# Nanobody replacements against a soybean Fe-S metabolism associated domain

The target is the Fe-S metabolism associated domain-containing protein from Glycine subgen. Soja.

Target sequence: MFYLITMTNNALLTTSSFSSAKFSLFRKPNTFTINSNILCSESKLAHKLTSLTSEFTSLTQPIDRVKRLLHYASLLPHFADNERIPANRVGGCASQVWVVAEVDERRRMRFRADSDSEISKGFCWCLVWILDGAKPEEVLSVHRDDLANINVGLGMSLKAHSRTNTWHNVLFSMQTAAKGFLL

Starting nanobody, numbered sequentially like the target: QVQLVESGGGSVQAGGSLRLSCAASGRSISLYFVAWFRQAPGKERENVAVINPGGGSTYYAESVKGRFTISRDNAKNTVYLQMNSLKPEDTAVYYCAARRYYSNNYPSPELYSYWGQGTQVTVSS

This is the structural model for those sequences.
């Protein structure tokens, strides 16, 4: 059974178009001897990841991927000036990137991020959208290769390579934070 | 709003032990990283230990590893610092602090939003 998410103009509008699917789960839940609350249903994270990956895969021209990242950068929520401090900085990024992470009473991750680079803001938006609200263990299950099509628009430029490193470093920072909230 | 009150400080001979308590009120501490800091006269405040919200992960300064143990009892809304094999250089005011957000810079006191008043620990030779 699948839960569908349709992306219309941007990631803010969501409708059911493909249920929690799929790149990891095409099976009857009863083939595993797993605790029932883990469930065989796909997580929101897996759906978001599939949806965003499909969206960027469909943008075959690098310029269209860049335009989409700039659009997403404009959607990034306000970030408090007093949170742009060294302790929140993501290491290894060519641009300045900040990440704040906490957990709510349901053990769901809450992420906020910002950058002084518009493209990096776009990466931040995508990562926050995928990972916010997931459990710490779910955040840790993401492999950077799962996001390859989102990372890169351009392929041939040193700037494109630098943006790929930023994406990897931001994901690593969010996953390191998730480790800090494991039980 | 979290309020923190330390207790258990006092004087002890070198090689002795003390157990500090940090009782939290106003709100459950269960979602917070809790740290012990200390400050000796004429020195900067330094991190001693940190415990994550779930209690499964801890950090210790090199100067106290193997001697100090941080623990928490979320049902009692309290964090402890068991200090064994105390040395004169452990003499300081010990502070409990709490923060909600993750940071990879555990030693940094500016990350902590809530602080106790401190409790004196004195270790004589």
């Amino acid at each position: 059974m699948f839960y569908l998410i349709t992306m219309t103009n941007n990631a803010l509008l969501t409708t059911s178009s493909f249920s929690s699917a799929k790149f990891s789960l095409f099976r009857k839940p009863n083939t595993f001897t797993i605790n029932s609350n883990i469930l065989c249903s796909e997580s929101k994270l897996a759906h978001k990841l599939t949806s965003l990956t499909s969206e960027f895969t469909s943008l075959t021209q690098p310029i269209d991927r860049v335009k989409r990242l700039l659009h997403y950068a404009s959607l990034l929520p306000h970030f408090a000036d007093n949170e742009r401090i060294p302790a929140n900085r993501v290491g290894g990024c060519a641009s300045q990137v900040w990440v704040v992470a906490e957990v709510d009473e349901r053990r769901r991750m809450r992420f906020r991020a910002d950058s002084d680079s518009e493209i990096s803001k776009g990466f931040c938006w995508c990562l926050v959208w995928i990972l916010d609200g997931a459990k710490p263990e779910e955040v840790l299950s993401v492999h950077r290769d799962d996001l390859a099509n989102i990372n890169v628009g351009l392929g041939m430029s040193l700037k494109a390579h630098s943006r790929t490193n930023t994406w990897h470093n931001v994901l690593f920072s969010m996953q390191t934070a998730a480790k800090g909230f494991l039980l | 709003q979290v309020q923190l009150v330390e207790s258990g400080g006092g004087s002890v001979q070198a090689g002795g032990s003390l157990r500090l308590s940090c009782a939290a009120s106003g709100r459950s501490i269960s979602l917070y990283f809790v740290a012990w800091f200390r400050q000796a006269p004429g020195k900067e405040r330094e991190n001693v230990a940190v415990i994550n919200p779930g209690g499964g992960s801890t950090y210790y300064a090199e100067s106290v590893k193997g001697r100090f143990t941080i623990s928490r009892d979320n049902a009692k809304n309290t964090v402890y610092l068991q200090m064994n094999s105390l040395k004169p250089e452990d003499t300081a005011v010990y502070y409990c602090a709490a923060r909600r957000y993750y940071s990879n810079n555990y030693p940094s006191p500016e990350l902590y939003s809530y602080w106790g008043q401190g409790t004196q620990v004195t270790v004589s030779s």

All structures and outcomes described here come from computational prediction, and none from experiment.

## N104I

With N104I in the binder's CDR3, the modelled interface deteriorates sharply. N104 only grazes target A87, yet the isoleucine mutant has no reliable placement on the target. So faint a contact does not explain the loss, and the starting design remains the incumbent.

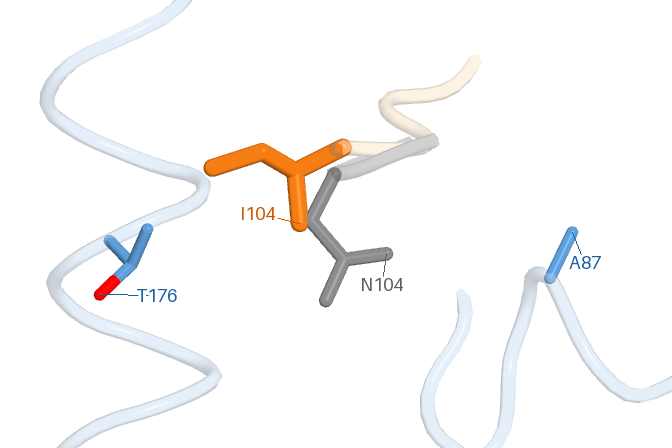
N104I near target A87 and T176, with the old side chain gray, the new one orange and target residues blue. Dashes in these pictures mark polar contacts in a single prediction; the text follows the consensus of the predictions, so the two can differ.

## F33H+P53G

The modelled interface is much poorer with F33H+P53G. Binder F33 in CDR1 lies against target G180 and F181, and P53 in CDR2 also rests on F181. The pair adds polarity and removes a rigid ring at this nonpolar patch, and no convincing pose results. Either replacement could be responsible.

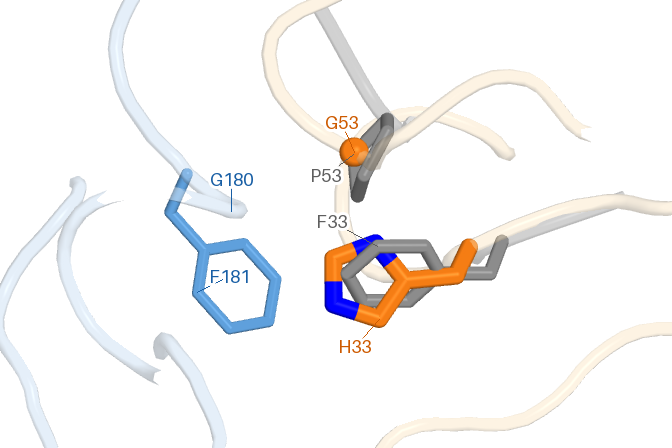
F33H+P53G with target G180 and F181.

## Y101I+Y102I

Y101I+Y102I, in CDR3, causes a large deterioration. Binder Y101 covers target V100 and E102. Its neighbour Y102 hydrogen-bonds backbone to backbone with target A101 and lies across T176, A177, G180 and F181, bridging a strand and a helix. The mutant cannot be placed with confidence, perhaps because compact, branched side chains cover less surface.

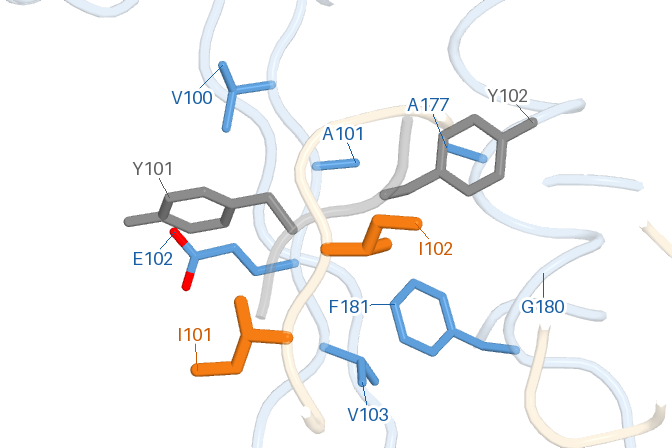
Y101I+Y102I with target V100, A101, E102, A177, G180 and F181.

## N52L

After N52L in CDR2, the modelled interface deteriorates badly. The binder's asparagine hydrogen-bonds to the backbone of target G180 and L182, where the helix ends. Leucine is similar in size but cannot make those bonds, which probably explains why no dependable pose remains.

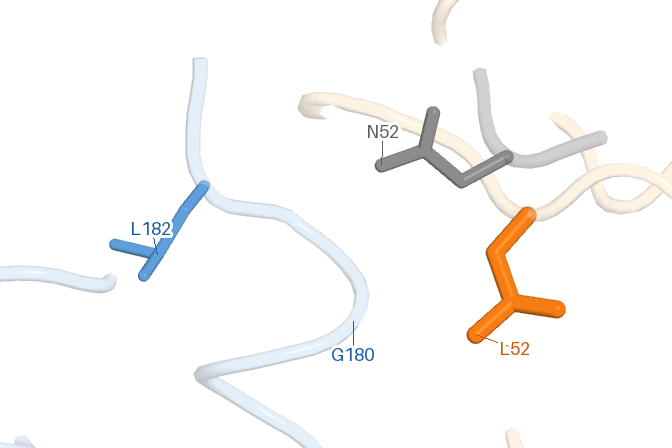
N52L beside target G180 and L182.

## R100M

R100M in CDR3 makes the modelled interface far worse. Binder R100 lies along target E102, forms a salt bridge with it and hydrogen-bonds to the backbone of V103. Methionine offers a long chain without the charged, hydrogen-bonding tip. The pose becomes uncertain, suggesting that packing alone is insufficient.

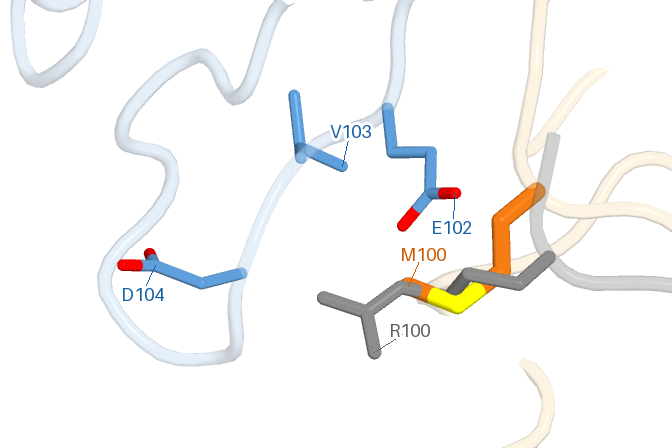
R100M with target E102, V103 and D104.

## F33H

On its own, F33H also brings a steep deterioration. The binder has no credible pose, so this replacement does damage without P53G. Target G180 and F181 apparently suit a nonpolar phenyl ring better than a smaller, polar imidazole.

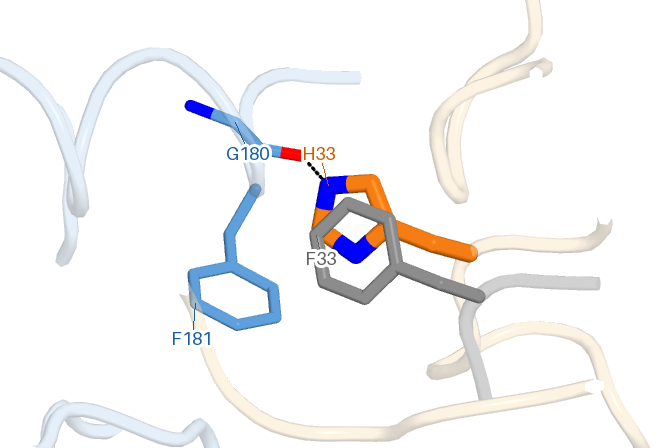
F33H against target G180 and F181.

## R100H

The modelled interface deteriorates markedly with R100H, and the binder's position is again unresolved. Histidine can form hydrogen bonds, but it is shorter than arginine and mostly neutral. It probably cannot engage both target E102 and the V103 backbone.

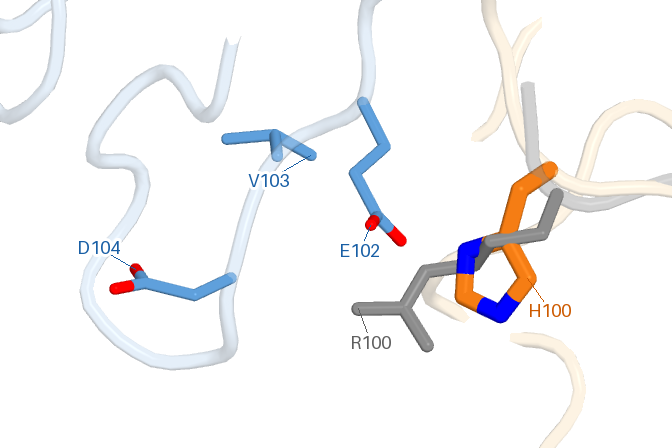
R100H, laid onto the earlier design's pose, with target E102, V103 and D104.

## R100E+L111A

R100E+L111A leaves the modelled interface much worse, with no trustworthy pose. Glutamate puts a negative charge where the binder faces target E102, while alanine shortens the CDR3 leucine that rests on target A87. Repulsion is plausible, but losing arginine has already proved sufficient, and the effect of L111A cannot be separated.

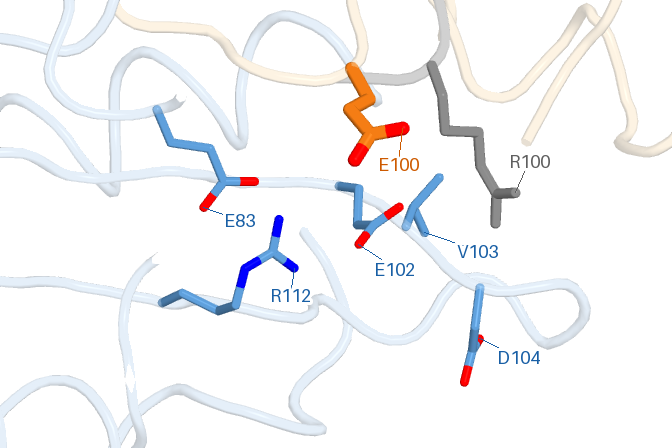
R100E with target E83, E102, V103, D104 and R112.

## Y101S+L111V

With Y101S+L111V, the modelled interface improves. Binder S101 keeps the tyrosine's contact with target E102 but gives up V100, and V111 still sits against target A87. The pose shifts, and binder R99 gains a hydrogen bond to target N88.

Smaller side chains may let CDR3 settle differently, though neither replacement can be credited alone. Both are carried forward in the new incumbent.

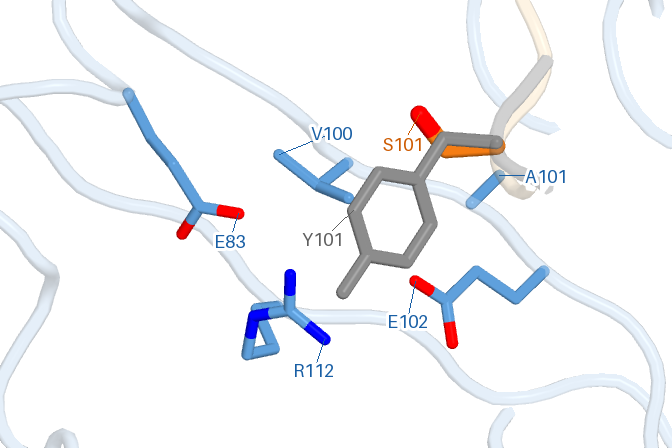
Y101S with target E83, V100, A101, E102 and R112.

## S101N+Y102I

S101N+Y102I produces a large deterioration from that incumbent. In a shifted pose, binder N101 meets target V100 instead of E102, and binder Y106 reaches target A87. I102 keeps the backbone bond to target A101 and contacts A101, A177 and F181, but loses T176 and G180. Reduced coverage of the helix is a plausible cause, although S101N may contribute.

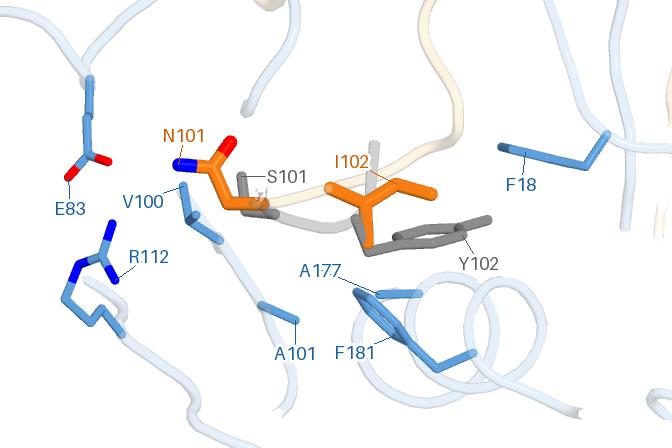
S101N+Y102I, with the old binder laid onto the new pose, near target V100, A101, A177 and F181.

## L31K+N104V

The modelled interface deteriorates severely under L31K+N104V. Binder L31 in CDR1 lies against target D104 and E105, while binder N104 now brushes target A87 and R89. Lysine might seem a natural partner for the acidic pair, yet no reliable pose emerges. Since isoleucine at binder position 104 was damaging by itself, the valine could account for this.

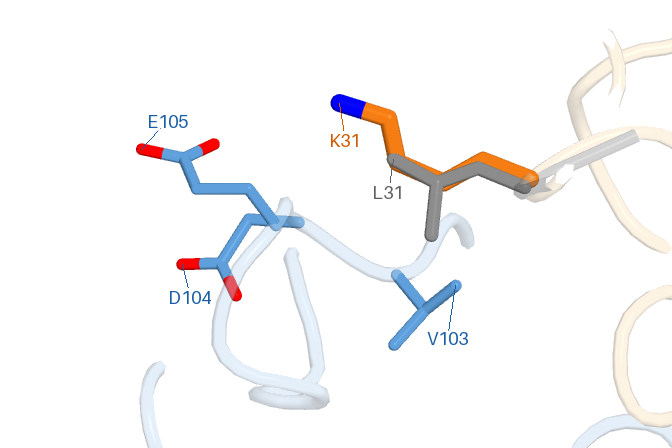
L31K with target V103, D104 and E105.

## Y102W

Y102W leaves the modelled interface essentially unchanged. The binder's tryptophan retains the backbone bond to target A101 and covers T176, A177, G180 and F181, just as tyrosine does. A broad aromatic face seems to matter more than the hydroxyl. The incumbent keeps tyrosine.

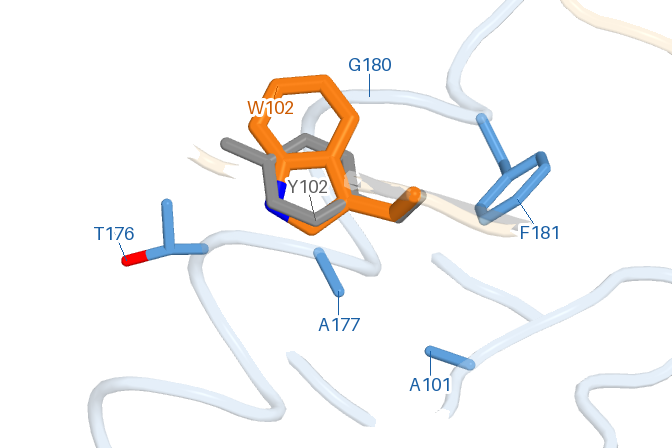
Y102W with target A101, T176, A177, G180 and F181.

## N104P

With N104P, the modelled interface deteriorates heavily. Proline grazes target A87 and R89 as asparagine did, and the losses appear elsewhere. Binder N52 loses its bond to the target L182 backbone, R99 its bond to N88, and Y102 its contact with G180. Proline restricts the backbone, so a change in CDR3 shape may be spreading across the interface.

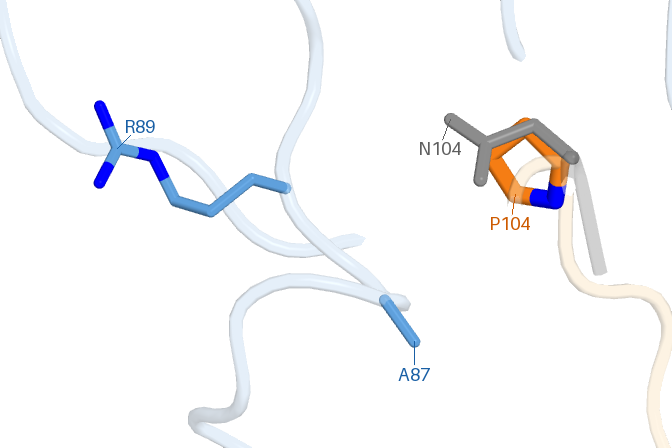
N104P near target A87 and R89.

## G54A+N104P

The modelled interface improves with G54A+N104P. In CDR2, binder G54 lightly touches target L182 and L183, whereas A54 brushes only L183. The pose shifts, and P104 has no persistent target contact.

The only difference from the preceding mutant is G54A, so alanine makes the difference when proline is present. It may steady CDR2, but these faint contacts do not establish a mechanism, and G54A is not tested alone. Both replacements enter the incumbent.

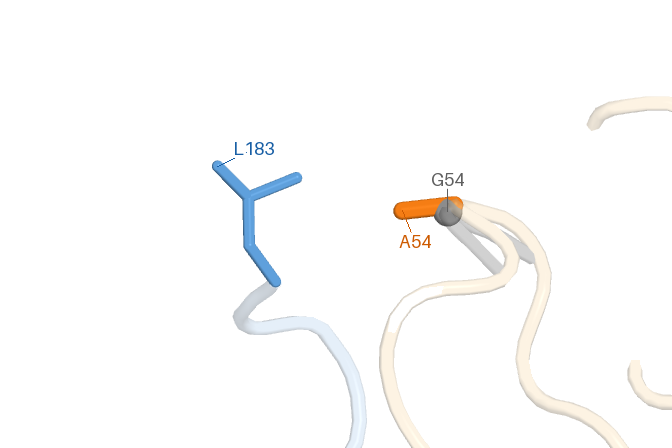
G54A near target L183, with the old binder laid onto the new pose.

## N52D+Y102T

A large deterioration follows N52D+Y102T. Binder D52 loses the bonds to the target G180 and L182 backbone and merely skims L183, plausibly because aspartate lacks the amide's hydrogen-bond donor. T102 keeps the backbone bond to target A101, adds a bond to the A177 backbone and still contacts A177, G180 and F181, but leaves T176.

As the pose shifts, binder F33, V50 and S57 meet target L183. Meanwhile L31 separates from target D104, F33 from G180 and P53 from F181. The new contacts evidently do not compensate, and the blame cannot be divided between the replacements.

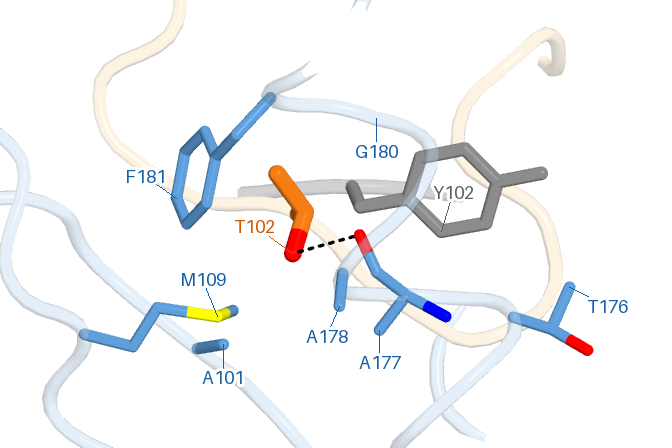
Y102T with target A101, T176, A177, G180 and F181.

## S57R

S57R in CDR2 improves the modelled interface. The binder's serine only just reaches target L182 and L183, while arginine lies against L182. No salt bridge appears, so the gain probably comes from the long side chain covering the leucine. This mutant becomes the incumbent.

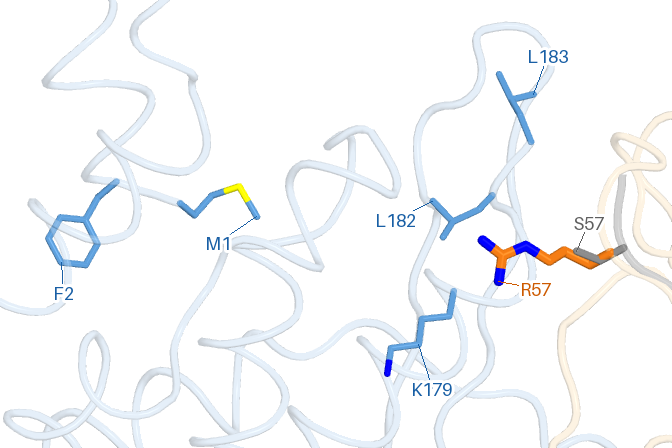
S57R with target K179, L182 and L183.

## V111H

With V111H, the modelled interface deteriorates, though less than in the earlier losses. Both binder side chains rest against target A87, so the contacts do not explain the difference. A polar ring may suit alanine's methyl group less well than an aliphatic side chain does. Valine stays.

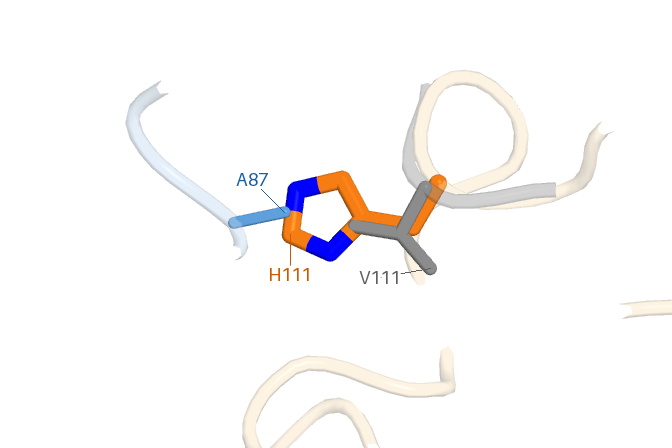
V111H beside target A87.

## What this target wants from a binder

The best design carries G54A+S57R+Y101S+N104P+L111V. Its modelled interface is confidently predicted and far better than the starting one.

Final sequence: QVQLVESGGGSVQAGGSLRLSCAASGRSISLYFVAWFRQAPGKERENVAVINPAGGRTYYAESVKGRFTISRDNAKNTVYLQMNSLKPEDTAVYYCAARRSYSPNYPSPEVYSYWGQGTQVTVSS

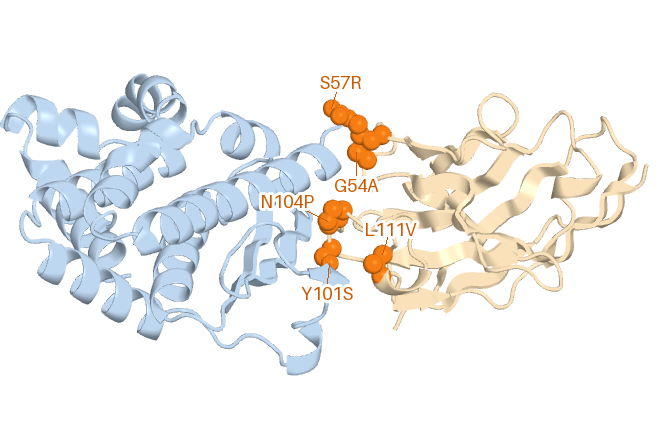
The final complex, with the target pale blue, the binder pale orange and side chains that differ from the start as orange spheres.

The predictions favor a binder that spans the target's strand at A101 to V103 and its helix at T176 to F181. Binder position 102 joins the two, with a backbone bond to A101 and an aromatic ring, tyrosine or tryptophan, over the helix. F33 and P53 supply further nonpolar cover at target F181.

Two polar binder side chains appear especially important: N52, bonding to the backbone of target G180 and L182, and R100, lying along target E102 and bonding to the V103 backbone. The starting salt bridge is not evident in the final model, so arginine's reach and hydrogen bonding may matter as much as its charge.

Around this core, the models favor binder R57 against target L182, A54 against L183 and an aliphatic residue at 111 against A87. R99 bonds to target N88, and L31 remains against target D104 and E105. Serine at binder position 101 is supported only together with V111, and proline at 104 only together with A54.

The predictions argue against replacing binder N52 or R100, placing histidine at 33 or 111, and probably shrinking the aromatic at 102. They also discourage isoleucine or an unaccompanied proline at binder position 104, which is sensitive despite making so little contact with the target.